The binder covered a patch of β-strands on a DUF2218 domain-containing protein from Maritalea, along with a short loop between strands and a long acidic stretch near the C-terminus. It was an antibody Fv, whose heavy- and light-chain residues are prefixed H: and L: here and numbered sequentially along each chain. Residues without a prefix belong to the target. All structures and outcomes were computational predictions, judged at the interface rather than measured.

Target sequence: MKRSTAIFKTEKGERYLGQLVKHFAHKIDAAYEGDKGYIKFEFGTVNLNADHQGLNMLIDALDQEALDRTKKVTENHLVRFAFREELESLDWEDFSFNA

Starting design: VH: QVQLVQSGAEVKKPGSSVKVSCKASGGPLDSLGVGWVRQAPGQGLEWVGSVNPVFNVANYARKFQGRVTITADKSSNIAYMELTSLRFEDTAVYYCARREFNKKKKVSTRLYSYLGVWGQGTTVTVSS VL: QSALTQPPSASGSPGQSVTISCTGTYNEVKDFNDISWYQQHAGKVPKLMIFEVSTRPSGVPDRFSGSKSGNTASLTVSGLQAEDEADYYCSSKEKTNNLYVFGGGTKLTVL

Modelled complex:
Amino acid sequence: MKRSTAIFKTEKGERYLGQLVKHFAHKIDAAYEGDKGYIKFEFGTVNLNADHQGLNMLIDALDQEALDRTKKVTENHLVRFAFREELESLDWEDFSFNA
Amino acid sequence: QVQLVQSGAEVKKPGSSVKVSCKASGGPLDSLGVGWVRQAPGQGLEWVGSVNPVFNVANYARKFQGRVTITADKSSNIAYMELTSLRFEDTAVYYCARREFNKKKKVSTRLYSYLGVWGQGTTVTVSS
Amino acid sequence: QSALTQPPSASGSPGQSVTISCTGTYNEVKDFNDISWYQQHAGKVPKLMIFEVSTRPSGVPDRFSGSKSGNTASLTVSGLQAEDEADYYCSSKEKTNNLYVFGGGTKLTVL
């Protein structure tokens, strides 16, 4: 099991959370309520939480390849949605693990 | 101004456990949370691990894997470090420190965290 | 041994400049742009002096400066004062798993 977190520093965290989840909810298991949401890709799961610092993201995936794929899909869509804030990439923090 | 206040000194026997608390006041635990650093008598600083308070997920240094549990309660602003199977060499001062990032830095650039605010330390003595 | 190597001691006279080095192994530190420096007086808690190589937090005198060249970071204390006598630790993140690592520390003595 591989895990990573990132934060997108923004005052629009809840807005981006909704955009991300709504974008994927037509095709896959994804839902949100207020400041919390999730997206269950075949290769990995993204948990989302918006707070005063921005949009927090947690990825769980089976292996490094799946982790990287989930990061890429999530990041690429967020970069497009956040074009007015000039987001280029996220600083993903991989965790050492045993679960 | 965020401040970190830790629980008091502990004297423990070998093989037992200790749980140290770290309460943030004057502001919330940030999304990066707190880290734990220890310092044995006459020795340098040693990283133990950290916890992300948003998701309550922890990241441990290899040396402590399997003996340490680091958690956070974001609603109470308290982080905890529990160390089990205590040995004499675990005698140290245990610090919590708030992980911060440069809030003035442009979002599109890489964010590097650092330990900006430190608790007062908790002395743990392992003695028979 | 730590992935960050510091000299065990450094010294200088009041008014002089002293530089403390922190050398990382190329394969063990994530990148060398995240170097932080911490000051610890005897019996006291550590205090952040420099982060992101060269940035001073509010309240740190400008006689403390940081720099790097390659995998070696430097903390320079100019206009050395008696209260600068302390232990100094550098810190960076490991390449794998994004864990902090500290240098072994440098005891700065003011002569």

The first variant paired H:D30→G with H:S31→R in CDR-H1. H:D30 had rested against Q53, and H:S31 had hydrogen-bonded to D51, Q53 and N56. With these edits in place, the target was predicted to be engaged far worse than by the starting design, which remained the running best. The glycine made no lasting contact. The arginine reached D51 with a salt bridge and H52 with a hydrogen bond, but lost the serine's bonds to Q53 and N56. That may have been a poor trade, though either edit could have contributed.

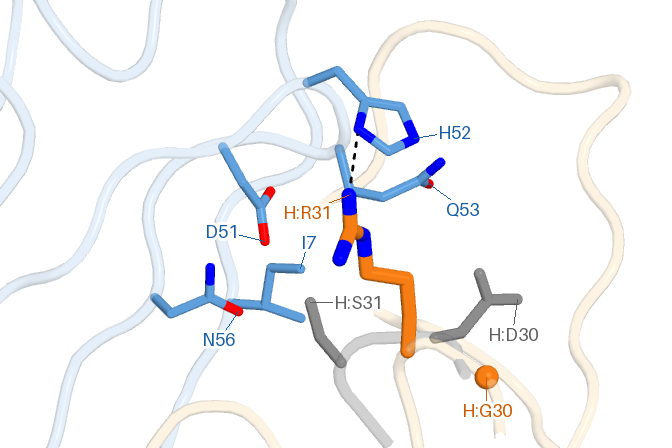
H:D30→G and H:S31→R near D51, H52, Q53 and N56, with old side chains in gray, new ones in orange and target residues in blue. Each close-up shows one of several predicted models, with close polar atoms joined by dashes; the description keeps to bonds found in a majority of the models.

L:T96→N changed a CDR-L3 residue that had no regular contact with the target. The computed binding call was a gain, and the variant became the running best. The asparagine only grazed D94, too little to explain the result.

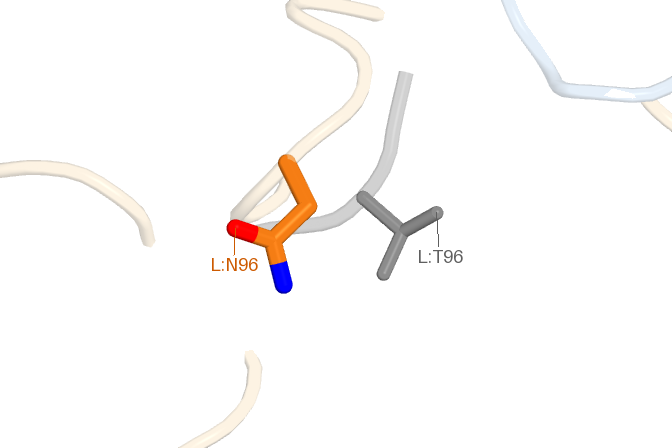
L:T96→N, with no target residue close enough to be drawn.

The next variant combined H:S31→K, H:F55→R, H:N59→L and H:V107→W. H:S31 had bonded to D51, and H:F55 in CDR-H2 had lain across N47, N49, N56, M57 and L58. H:N59 had touched F95 and hydrogen-bonded to S96, while H:V107 in CDR-H3 had leaned on F8. The set was expected to weaken binding greatly and was dropped. The model could not place this binder reliably. Changing several anchors at once probably removed too much, but no single edit could be blamed.

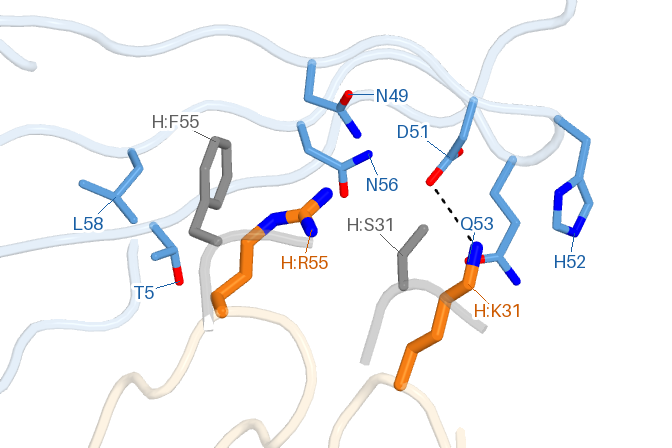
H:F55→R and H:S31→K, shown with N49, D51, Q53, N56 and L58.

H:V107→K replaced only the valine against F8. The thing to know about this edit was that it weakened the predicted interaction, so the valine stayed. The lysine formed a salt bridge with E86 in place of the F8 contact. An exposed ion pair, competing with water, probably could not make up for the lost nonpolar packing.

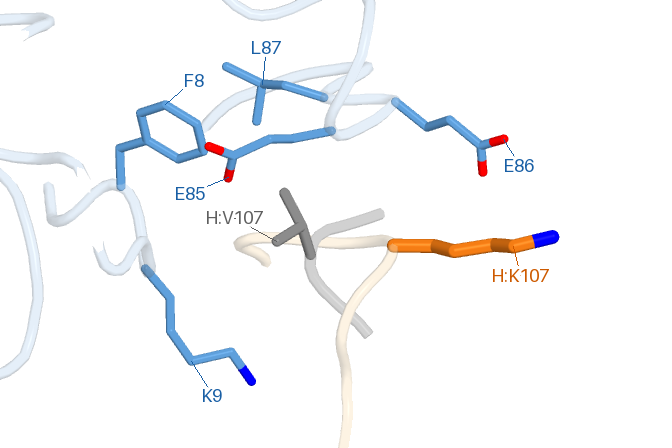
H:V107→K among F8, K9, E85, E86 and L87.

H:D30→S came with H:K104→D. The aspartate had sat against Q53, while the CDR-H3 lysine had no consistent partner. With these edits, the modelled association seemed to improve, and both were carried forward. H:S30 brushed Q53 and H:D104 brushed K9. Elsewhere, H:S31 settled against Q53, H:F55 against L48 and H:S108 against E88. Reversing the charge near K9 may have helped, as may a smaller neighbor for H:S31, but the edits were not tested apart.

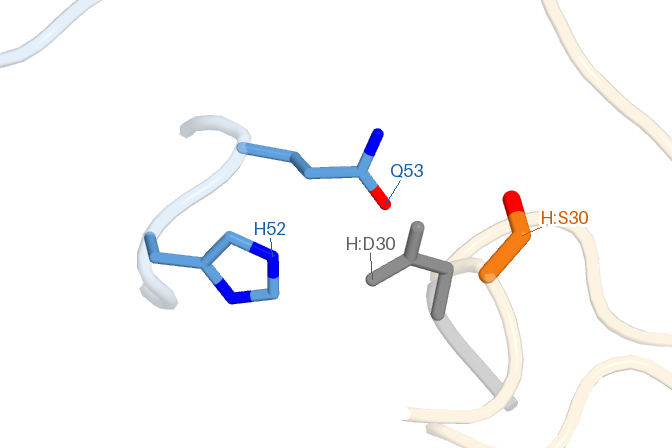
H:D30→S beside H52 and Q53.

H:N59→Y altered the CDR-H2 residue that touched F95 and hydrogen-bonded to the S96 backbone. In summary, the prediction was a large setback, and the edit was discarded. The tyrosine lay against R3 and F95 without that hydrogen bond. Although H:V107 gained E85, H:V57 lost F95, L:N97 lost S96 and H:N102 lost its backbone bond to K9. The ring likely displaced its neighbors at a site suited to a compact amide.

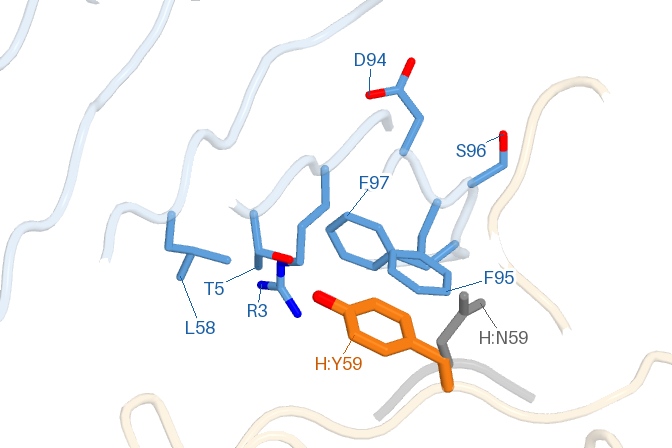
H:N59→Y with R3, L58, D94, F95 and S96.

L:V29→I enlarged a CDR-L1 residue that did not hold on to the target. With it in place, the target was predicted to be engaged about as well as by the running best, which was retained. The isoleucine found no partner either, consistent with a conservative change outside the interface.

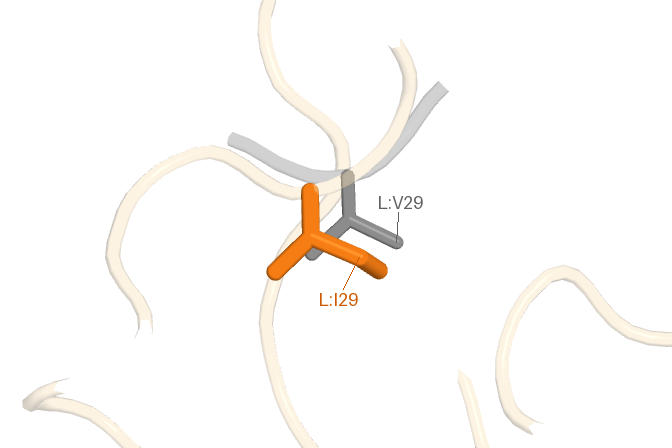
L:V29→I, with no target residue near enough to appear.

Another variant brought together H:K103→E, L:V53→A, L:E94→L and L:N97→T. H:K103 had bonded to K9 through its backbone, and L:N97 had rested on S96. L:V53 and L:E94 had made no stable target contact. The predicted binding call was a gain, and all four edits entered the running best.

H:E103 kept the K9 bond and added a hydrogen bond to Q53. L:T97 lightly touched E93 and D94, while L:A53 and L:L94 stayed clear of the target. H:N59 and L:N96 gained bonds to the D94 backbone, and L:K93 gained a salt bridge with E93. In exchange, H:N102 let go of K9 and L:L99 of S96. Less positive charge near K9 and less negative charge near the acidic stretch could both have helped, but the credit belonged to the set.

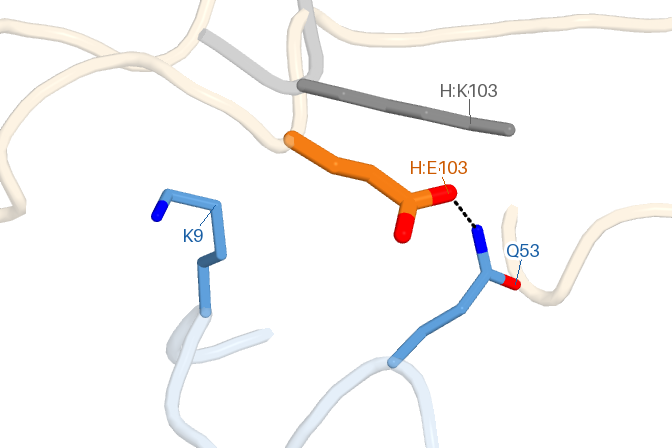
H:K103→E next to K9 and Q53.

H:S31→R was then made alone, on a serine that hydrogen-bonded to D51 and Q53 and fitted against the latter. It was expected to weaken binding sharply and was not kept. The arginine merely leaned on Q53, while H:F101 lost I7 and Q53 and H:L111 lost its backbone bond to D91. This edit was thus enough for a large predicted loss, suggesting that the site had room only for a small polar side chain.

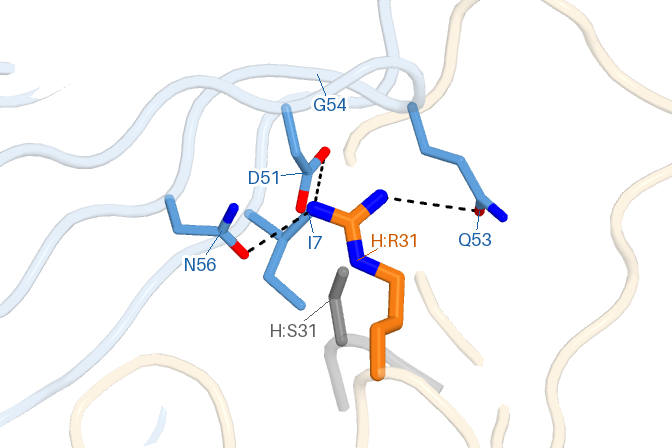
H:S31→R with I7, D51, Q53 and N56.

H:R99→G removed the CDR-H3 side chain that formed a salt bridge with E93. The main point was that it greatly weakened the computed interaction, so the arginine was retained. The glycine had no partner, H:E103 lost Q53 and H:L111 lost D91. New contacts from H:S108 to K9 and from H:T109 to L90 did not compensate. The arginine probably both matched the target's charge and helped hold the loop in shape.

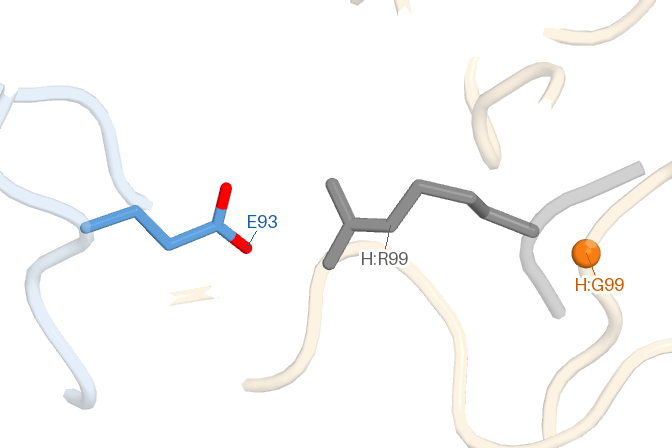
H:R99→G opposite E93.

H:S30→T and H:R110→L were made together. The serine had just reached Q53, and the CDR-H3 arginine had formed a salt bridge with D91. With this pair, the predicted association seemed to deteriorate severely, and the running best stood. No trustworthy binding arrangement emerged. Losing the charge opposite D91 was the likelier cause, though the threonine could not be ruled out.

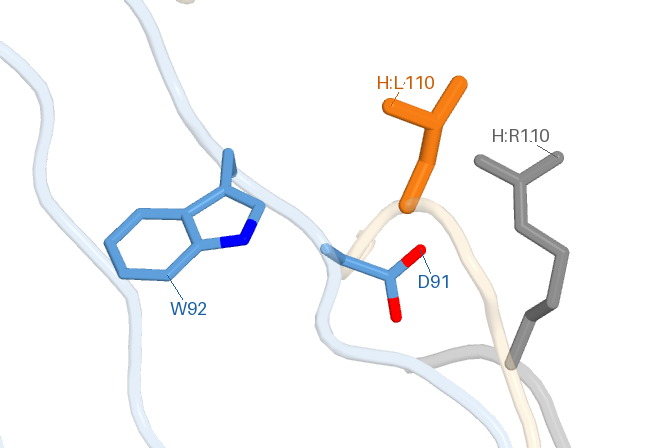
H:R110→L near D91 and W92, with the variant laid onto the earlier design's pose.

L:N98→H changed a CDR-L3 residue that sat against E93. The modelled result amounted to a setback, and the asparagine stayed. The histidine hydrogen-bonded to T5 and to E93, including its backbone, and pressed against E93 and F95. L:K93 also gained packing with E93. These richer contacts did not explain the loss, though burying a larger polar ring may have carried a cost.

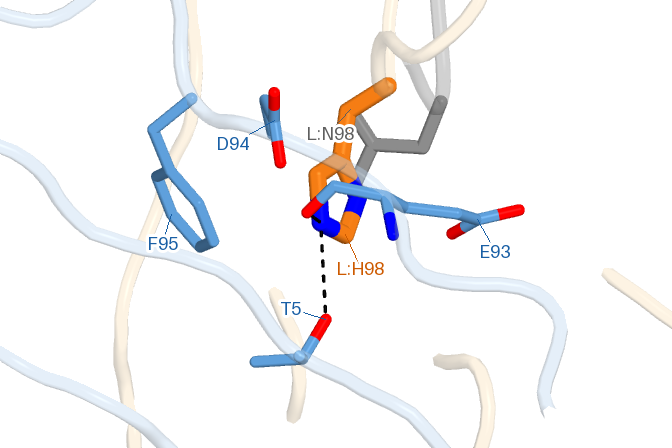
L:N98→H among T5, E93, D94 and F95.

H:L111→I reshaped a CDR-H3 residue whose backbone bonded to D91. With it in place, the target was engaged about as well as by the running best in the prediction, and the edit was not adopted. The isoleucine kept that bond and touched I7. H:K106 reached E11, H:S108 reached K9 and H:T109 reached L87, while H:E103 lost its bond to K9. The swap was probably tolerated because either side chain allowed the backbone contact with D91.

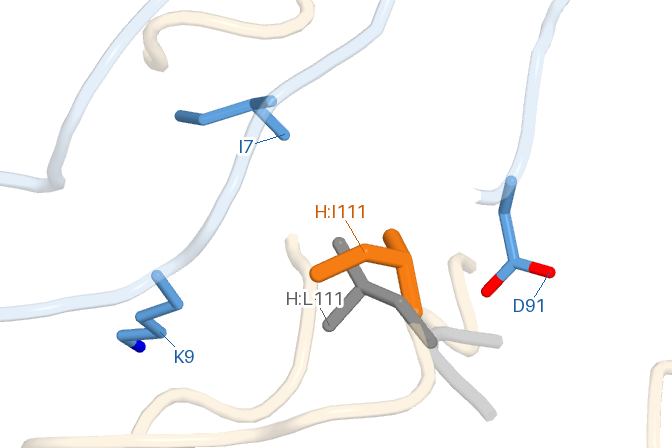
H:L111→I with I7, K9 and D91.

H:V54→Y replaced a CDR-H2 valine nestled against N49 and N56. The computed binding call was a large loss, so the valine remained. The tyrosine touched N49 and D51 and hydrogen-bonded to D51, but left N56, and H:N59 lost its bond to the D94 backbone. The ring was likely too large to let the loop lie close to the strands.

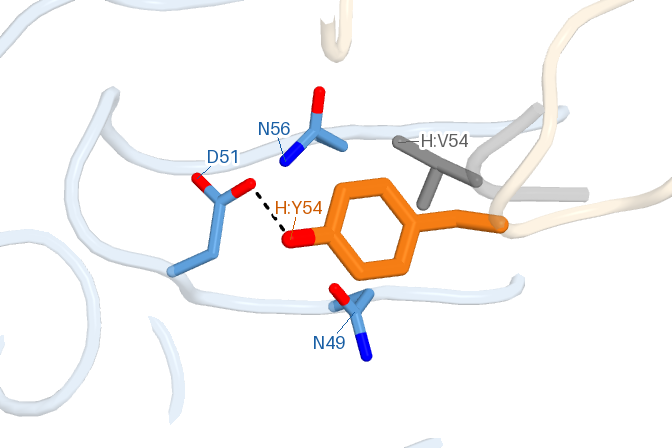
H:V54→Y beside N49, D51 and N56.

H:L29→F was combined with H:R99→G. The CDR-H1 leucine had no persistent target contact, whereas the arginine had paired with E93. Together they were expected to weaken binding, and neither was kept. Neither new residue engaged the target, and H:E103 again lost Q53. The drop was milder than with H:R99→G alone, hinting that the phenylalanine indirectly offset part of the missing salt bridge.

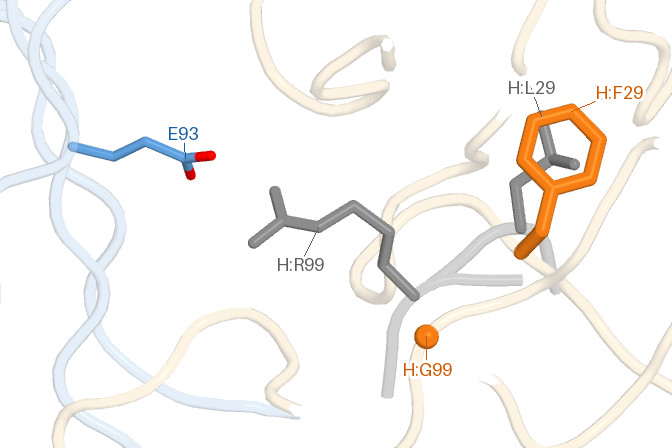
H:L29→F and H:R99→G, shown with E93.

L:K93→R and L:T97→I both lay in CDR-L3. The lysine had formed a salt bridge with E93, and the threonine had skimmed E93 and D94. The thing to note was that they left the predicted interaction about the same, so the running best was unchanged. The arginine bridged both D91 and E93, and the isoleucine kept the same light touch. H:V107 gained K9 and L:N98 gained bonds to E93 and D94, but H:N59 lost D94 and H:L111 lost D91. Gains and losses apparently balanced.

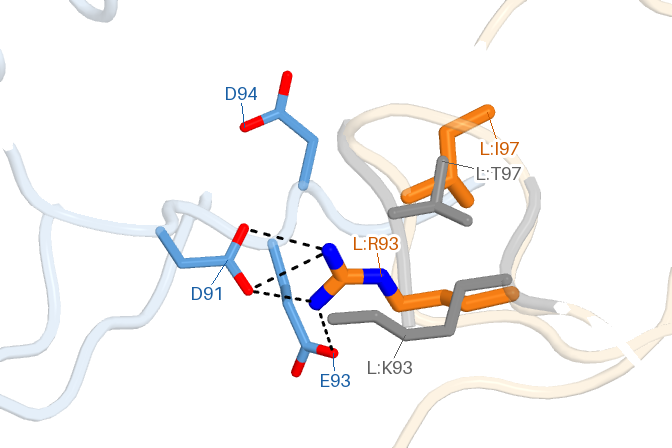
L:K93→R and L:T97→I facing D91, E93 and D94.

The best design overall carried H:D30→S, H:K103→E, H:K104→D, L:V53→A, L:E94→L, L:T96→N and L:N97→T. It was predicted to bind far better than the starting design, with a confidently modelled interface.

Final design: VH: QVQLVQSGAEVKKPGSSVKVSCKASGGPLSSLGVGWVRQAPGQGLEWVGSVNPVFNVANYARKFQGRVTITADKSSNIAYMELTSLRFEDTAVYYCARREFNEDKKVSTRLYSYLGVWGQGTTVTVSS VL: QSALTQPPSASGSPGQSVTISCTGTYNEVKDFNDISWYQQHAGKVPKLMIFEASTRPSGVPDRFSGSKSGNTASLTVSGLQAEDEADYYCSSKLKNTNLYVFGGGTKLTVL

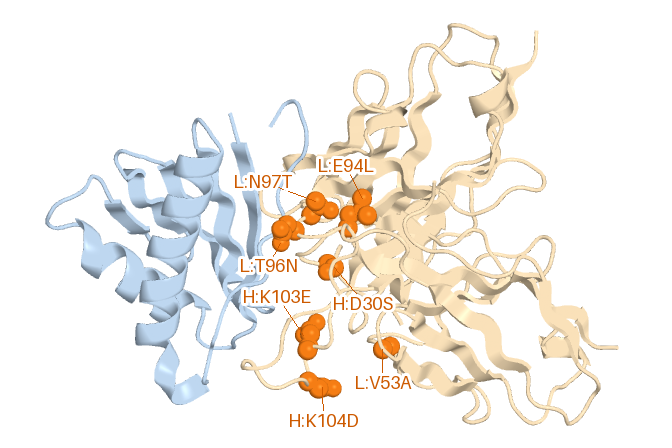
The whole final complex, with the target in pale blue, the binder in pale orange and side chains that differ from the start as orange spheres.

On the strands and the short loop, the predictions favored a close fit: a small hydrogen-bonding side chain at H:31 for D51 and Q53, and a compact nonpolar one at H:54 against N49 and N56. The aromatic H:F55 spanned the strand from N56 to L58 and its neighbor at N47 and N49, though it was never changed alone. CDR-H3 held K9 through H:F101 and the backbones of H:103 and H:105, and favored nonpolar valine over lysine at H:107 against F8. Acidic residues at H:103 and H:104 came with predicted gains, but only alongside other edits.

Along the acidic stretch, the predictions favored positive charge, most clearly H:R99 opposite E93. H:R110 and L:K30 paired with D91, and L:93 appeared to accept lysine or arginine opposite E93. Asparagines suited H:59, L:96 and L:98, beside E93 to S96. The changes to avoid were bulky side chains at H:31, H:54, H:59 and L:98 and removal of the arginines facing E93 and, less certainly, D91. A new salt bridge or hydrogen bond was a poor guide to predicted binding when it cost an existing close fit.